Interviewer: The target, a bacterial four-helix bundle protein, has this sequence: MENSESRKPEENKSWKNITPAHEKLWIWQKANQLQLKIFEICKTLPRTELYNLRSQIERSSKSVKDNIAEANESYYFDDKRKGLFIARKEAAETQSHIREMEHKNYILAALSQNMIDEYEEIKRGINGLIRVVSEKKETSQRKGRKKHLRSDI

The starting design, a 63-residue minibinder, reads: MSDDEREARELLRELLSRYGGSPDEQIRAAAEEFERVRSGPDASAEQIRAAAADLLVLAVEDR

The two are predicted to dock like this:
Amino acid sequence: MENSESRKPEENKSWKNITPAHEKLWIWQKANQLQLKIFEICKTLPRTELYNLRSQIERSSKSVKDNIAEANESYYFDDKRKGLFIARKEAAETQSHIREMEHKNYILAALSQNMIDEYEEIKRGINGLIRVVSEKKETSQRKGRKKHLRSDI
Amino acid sequence: MSDDEREARELLRELLSRYGGSPDEQIRAAAEEFERVRSGPDASAEQIRAAAADLLVLAVEDR
Repeated sequence: MENSESRKPEENKSWKNITPAHEKLWIWQKANQLQLKIFEICKTLPRTELYNLRSQIERSSKSVKDNIAEANESYYFDDKRKGLFIARKEAAETQSHIREMEHKNYILAALSQNMIDEYEEIKRGINGLIRVVSEKKETSQRKGRKKHLRSDI
Repeated sequence: MSDDEREARELLRELLSRYGGSPDEQIRAAAEEFERVRSGPDASAEQIRAAAADLLVLAVEDR
């Protein structure tokens, strides 16, 4: 009896192999890739930076993608915008730490500038998303919605 | 040799072991270039760390 077990276990796995909505955002994808690069670069830093520059840039770079994900999953327009502002602030802090690595001669200027430019692109994408969220809030308010406005994005 | 230089050379040795046999041509070529830098008798800890950082970033980009 070859059919005594579950016949279609893969057909009952529609909830598996799901890509969370925030992972479809190019700003999240780029922030995630940059965070991974930074974690690898930090392995090259001298031990004297372990609880200083390394700790600071690892935290800030991770925070960029985490705040993008949190904002994308927020129900309310105001909470969504707050998360995006935090992500933009953390991107700027990460750019400051990257330049510090360059000035301390831990990385070359070409690598430093490339990553700074990529974070600048993320910041521009965040600004675009803030604008979209603000426009949707204004449209919902014009339609007379009560209390905190919800978003689907 | 200072502790800083010793740490940097240990790091480079570990990375060359990890990536020197990589099936990826670009990673293998980068590892070979970094080995040439390390074989130079006067490579500084800064030069070794910067080369290691470039190799590690390349490896992440190819994943």

Where do the two meet?

Designer: Mostly along the binder's third helix. Its Ala50, Ala53, Leu56, Val57 and Val60 cover a patch formed by the target's Lys37, Glu40, Ile41, Leu108 and Leu111, with binder Glu46, Arg49 and Glu61 adding contacts at either end. From the first helix, Glu7 and Leu11 reach target Arg47 and Thr44. Every structure and outcome here is computed, and none is measured.

Interviewer: What does Val60→Glu do to the binder?

Designer: It underperforms the starting design in silico. Val60 rests against target Lys37 and Glu40, whereas the mutant has no reliable pose. A glutamate might pair with the lysine, but it also brings negative charge beside Glu40 and gives up a compact nonpolar surface, which probably costs more.

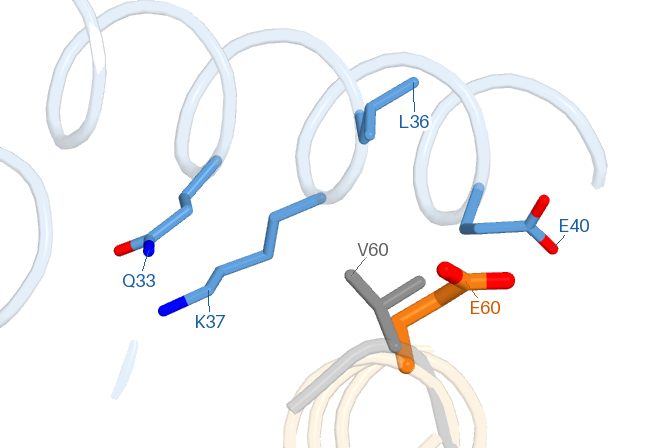
Val60→Glu beside target Gln33, Leu36, Lys37 and Glu40, with the old side chain gray, the new one orange and target residues blue. Dashes in these pictures mark polar contacts in a single prediction; the description keeps to bonds found in a majority of the models.

Interviewer: And Leu56→Lys?

Designer: That is predicted to weaken binding. Leu56, on the third helix, lies against target Glu40, so lysine looks like a natural charge partner, yet the complex is no longer modelled with confidence. I infer that leucine's fit matters more than a possible salt bridge.

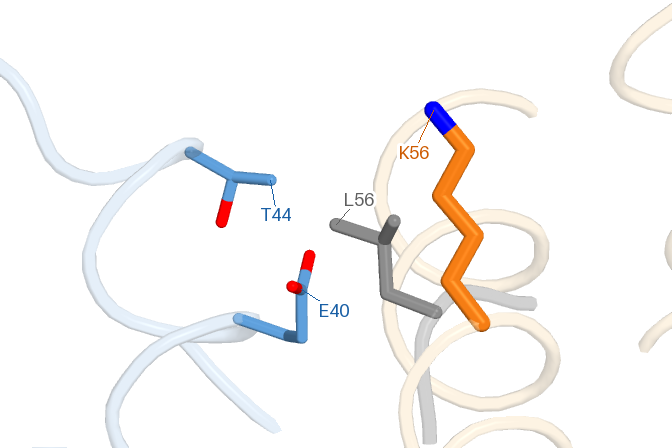
Leu56→Lys with target Glu40 and Thr44.

Interviewer: How does Arg63→Gln fare?

Designer: It comes out behind in the prediction, with an uncertain pose. Arg63, the binder's last residue, has no persistent target contact in the starting design, so the contacts don't explain this. Losing its positive charge may matter.

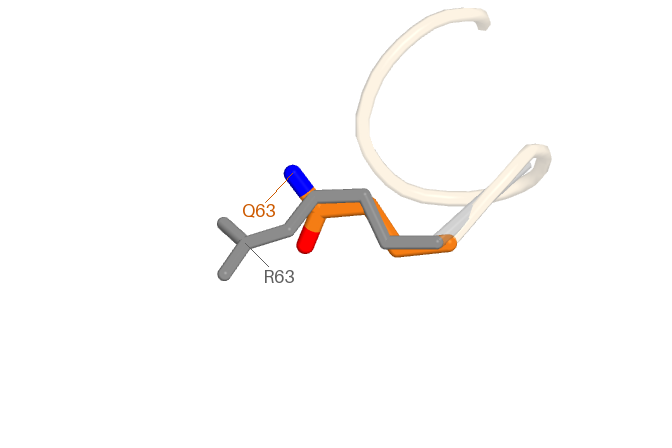
Arg63→Gln, with no target residue close enough to draw.

Interviewer: What about Asp4→Leu?

Designer: The mutant underperforms in silico. Asp4 only grazes target Pro46, and with leucine there is no dependable pose. Aspartate near the start of a helix often stabilizes it, so the cost may lie within the binder.

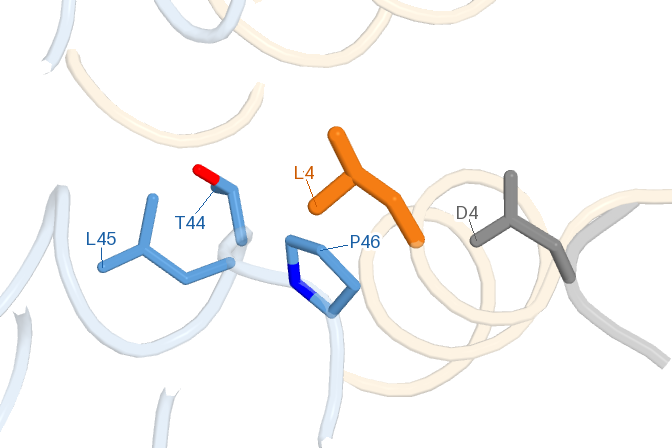
Asp4→Leu, laid onto the earlier design's pose, with target Thr44, Leu45 and Pro46.

Interviewer: What happens with Glu7→Asp?

Designer: Binding is predicted to weaken. Glu7 lies along target Arg47 and forms a salt bridge with it, while the mutant cannot be placed confidently. Aspartate keeps the charge but is one carbon shorter and less suited to helices, so reach or helix stability may suffer. The starting design remains the running best.

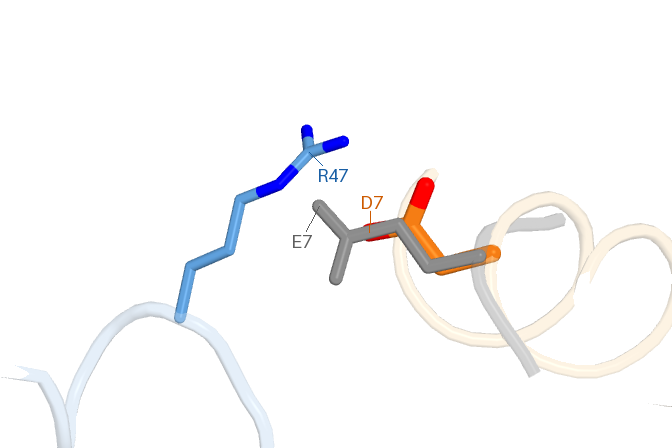
Glu7→Asp with target Arg47.

Interviewer: How about Phe34→Leu + Ala43→Ser + Glu46→Gln?

Designer: Together they outperform the starting design in silico, and this mutant becomes the running best. Binder positions 34, in the second helix, and 43, in a loop, make no lasting target contact before or after. Gln46 sits against target Asn105 as Glu46 does, offering a similar shape without the charge. Since the replacements arrive together, none can be singled out for credit.

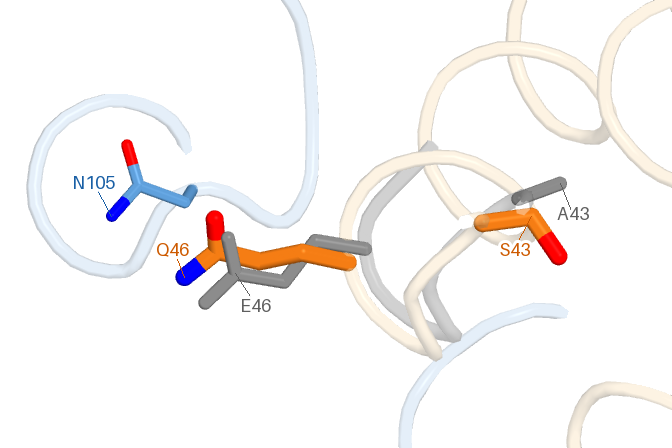
Glu46→Gln and Ala43→Ser, with target Asn105.

Interviewer: What does Asp24→Asn do on that background?

Designer: It comes out ahead in the prediction and is carried forward. Neither residue at this loop position holds a contact with the target. Removing a negative charge could affect the loop or the overall electrostatics, but that is conjecture.

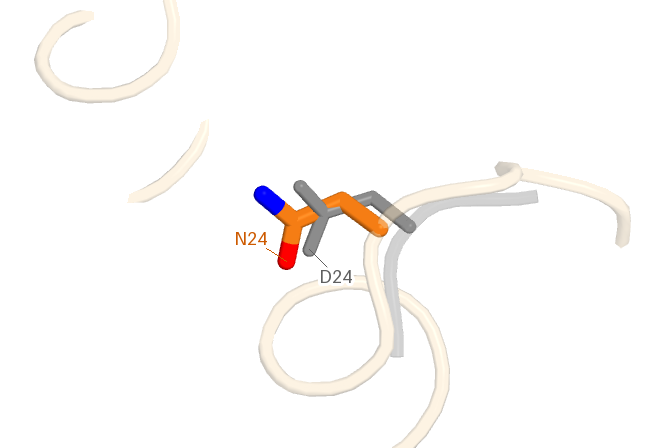
Asp24→Asn, with no target residue within drawing range.

Interviewer: And Leu12→Ala?

Designer: This is predicted to strengthen binding, so it joins the running best. Position 12, in the first helix, has no steady contact with the target either way. Elsewhere, though, binder Gln46 gains contact with target Tyr106, and binder Ala50 with target Ile107. The smaller side chain may let the binder's helices settle differently, seating the third more fully against that target loop.

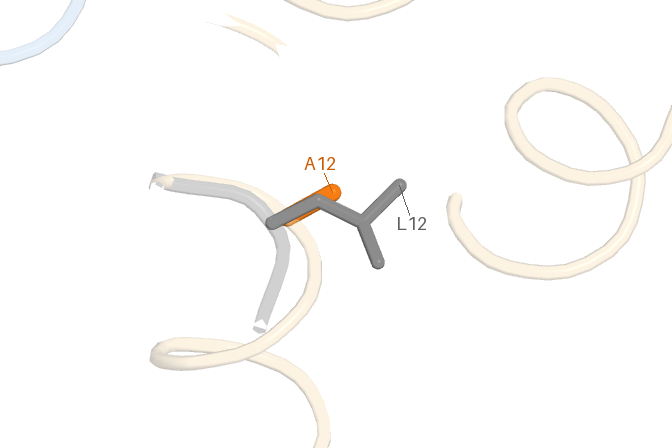
Leu12→Ala, with no target residue near enough to show.

Interviewer: What comes of the binder's Gly40→Asp?

Designer: The prediction is essentially unchanged, and the replacement isn't kept. This loop position engages the target with neither residue, and it seems to tolerate both a side chain and a charge.

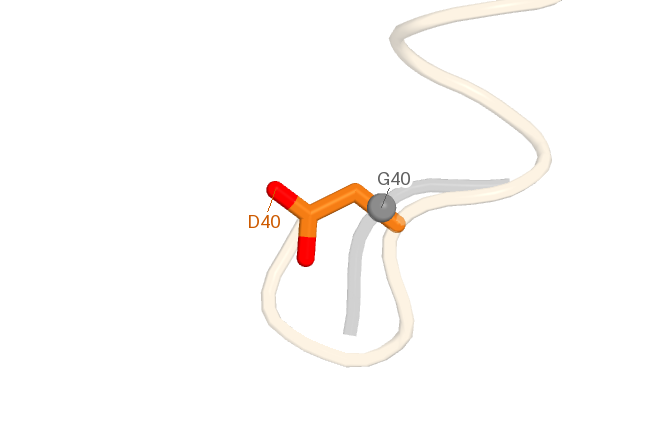
Gly40→Asp, with no target residue close enough to draw.

Interviewer: What about Glu32→Arg?

Designer: It ties with the running best in silico, so Glu32 stays. The charge reverses, but at a spot on the second helix with no regular target contact before or after. Making the binder more positive is apparently not enough in itself.

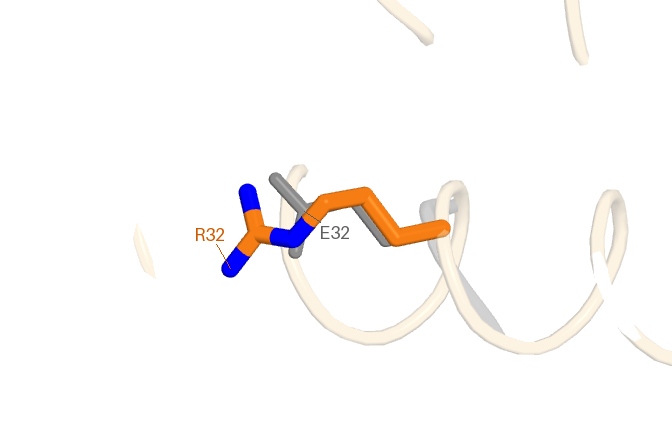
Glu32→Arg, with no target residue in drawing range.

Interviewer: And Glu35→Asp?

Designer: Predicted binding holds level, and Glu35 is retained. The same shortening is costly at binder position 7, but here on the second helix neither side chain has a target partner to reach.

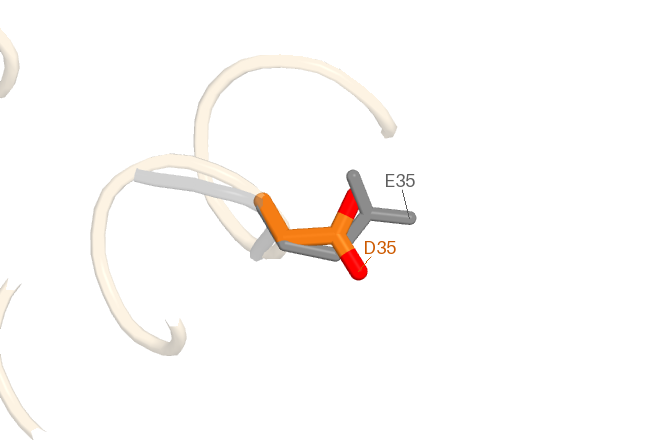
Glu35→Asp, with no target residue near enough to appear.

Interviewer: How does Arg18→Lys compare?

Designer: It comes out about even in the prediction and is not adopted. In the starting design, Arg18 on the first helix lies near the like charge of target Lys43. In the running best it has no consistent target contact, nor does lysine, which preserves the charge anyway.

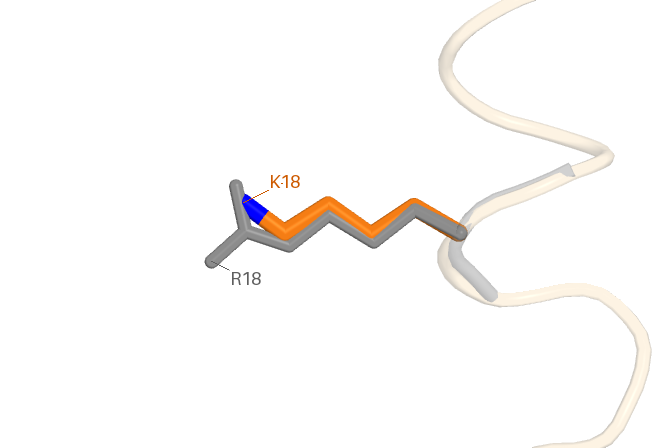
Arg18→Lys, with no target residue close enough to show.

Interviewer: What does Leu56→Tyr give?

Designer: A mutant that underperforms by a wide margin in silico. Leucine's contact with target Glu40 gives way to a complex with no trustworthy pose. The aromatic ring may be too bulky there. Taken with the lysine result, this suggests a preference for a medium-sized aliphatic side chain.

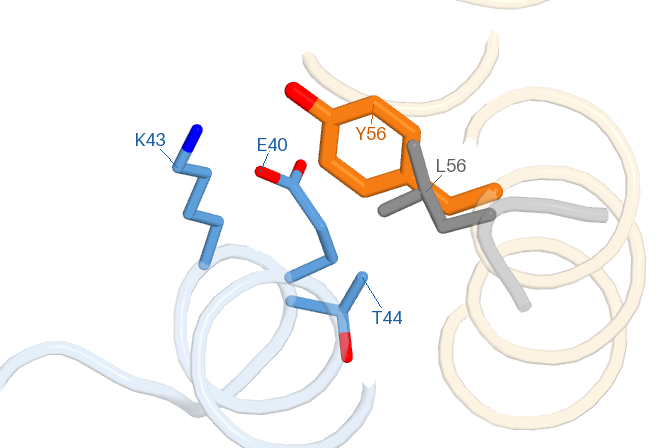
Leu56→Tyr with target Glu40, Lys43 and Thr44.

Interviewer: And Ala51→Leu?

Designer: It makes no clear difference in the prediction, so Ala51 stays. Although on the third helix, this position has no stable target contact with either residue. Binder Gln46 does lose its contact with target Tyr106, which suggests that this contact alone is not decisive.

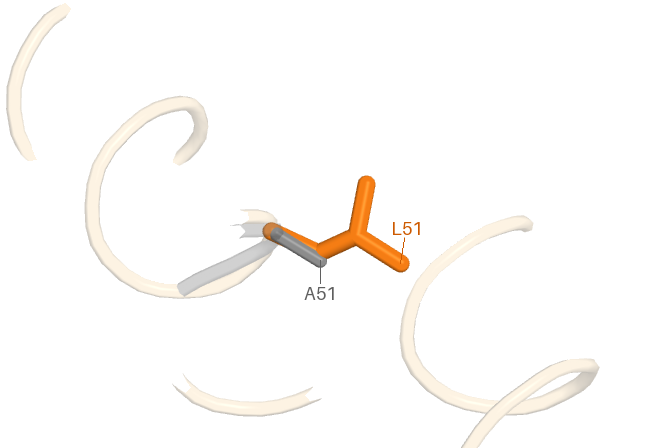
Ala51→Leu, with no target residue within drawing range.

Interviewer: What happens with Arg49→Val?

Designer: It is predicted to weaken binding sharply. In the running best, Arg49 hydrogen-bonds to the backbone of target Thr44 and lies across Thr44, Leu45 and Pro46. Valine, short and without a side-chain donor, only leans on Thr44. Binder Glu7 also stops resting against target Arg47, and binder Gln46 against target Tyr106, so the arginine seems to steady this whole end of the interface.

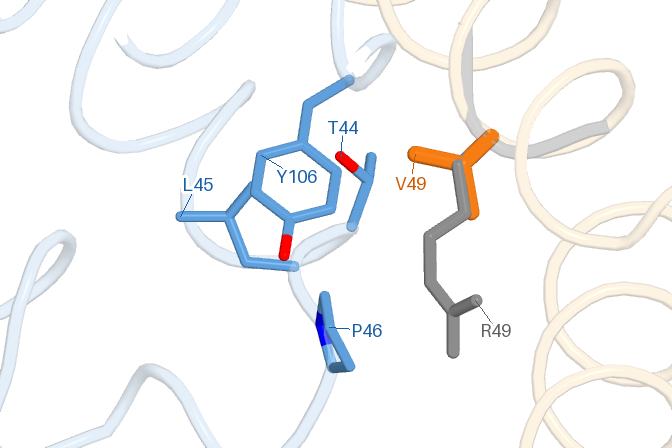
Arg49→Val with target Thr44, Leu45, Pro46 and Tyr106.

Interviewer: How does Glu61→Arg fare?

Designer: It falls far behind in the prediction. Glu61, late in the third helix, nestles against target Lys37 and forms a salt bridge with it. Arginine keeps no steady target contact, plausibly because the positive charges repel. Binder Glu7 gains a hydrogen bond to the backbone of target Arg47, but that does not compensate.

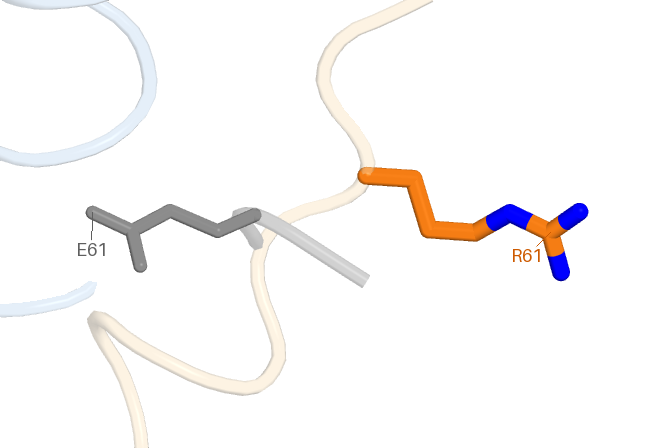
Glu61→Arg, with the old binder laid onto the new pose and no target residue close enough to draw.

Interviewer: What about Glu7→Pro + Arg49→Met + Arg63→Ser?

Designer: The combination heavily underperforms in silico, and no convincing pose emerges. It removes Glu7's salt bridge to target Arg47, Arg49's hydrogen bond to the target Thr44 backbone, and a salt bridge that Arg63 makes with target Glu40 in the running best. Proline may also disturb the first helix. Any of these could contribute, and their shares can't be separated.

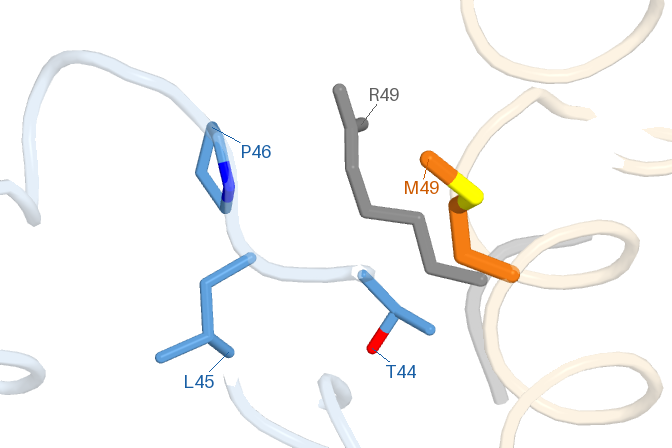
Arg49→Met with target Thr44, Leu45 and Pro46.

Interviewer: And Leu11→Val?

Designer: It performs on a par with the running best in silico and is not kept. Leu11 rests on target Thr44, while the shorter valine just brushes Lys43 and Thr44. Close packing from this position appears to matter little.

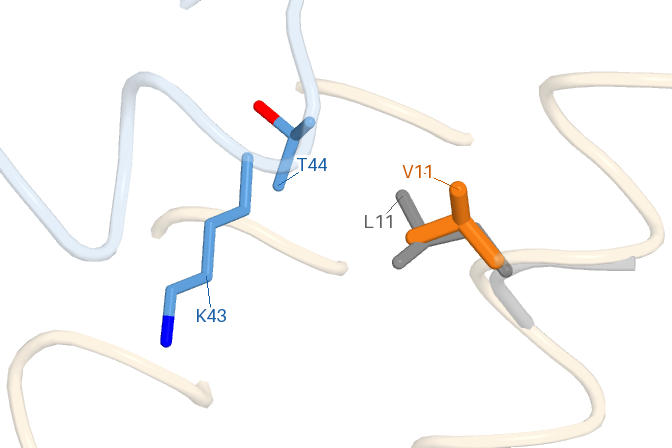
Leu11→Val with target Lys43 and Thr44.

Interviewer: Which design is best overall?

Designer: The one carrying Leu12→Ala + Asp24→Asn + Phe34→Leu + Ala43→Ser + Glu46→Gln. It comes out far ahead of the start in the prediction, with a confidently modelled interface. Its sequence is: MSDDEREARELARELLSRYGGSPNEQIRAAAEELERVRSGPDSSAQQIRAAAADLLVLAVEDR

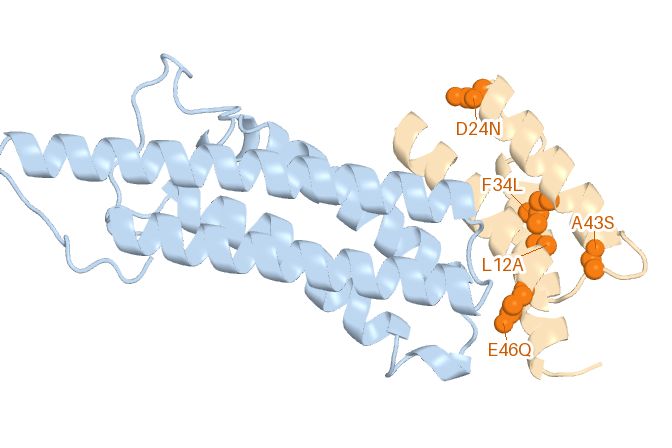
The final complex, with the target pale blue, the binder pale orange and the side chains that differ from the start as orange spheres.

Interviewer: So what does this target want from a binder?

Designer: The predictions favor a helix with a compact nonpolar face. Binder Ala50 meets target Ile107 and Leu108, Ala53 meets Ile41, and Val57 meets Lys37, Ile41 and Leu111, though none of those binder positions is varied here. Leu56 and Val60 cover target Glu40 and its surroundings, and they fare better than the charged or aromatic alternatives tried.

Around that face, the predictions favor long polar side chains with matching partners: binder Arg49 for the target Thr44 backbone, Glu61 for Lys37, Glu7 for Arg47 and, less certainly, Arg63 for Glu40. Binder Gln46 lies against target Asn105 and Tyr106, though its own contribution is unresolved.

They argue against shortening binder residues 7 or 49, reversing the charge at 61, adding charge at 56 or 60, and putting tyrosine at 56, leucine at 4 or glutamine at 63. Away from the interface, many replacements are neutral, yet Ala12 and Asn24 each improve predicted binding, so positions without a target contact deserve attention too.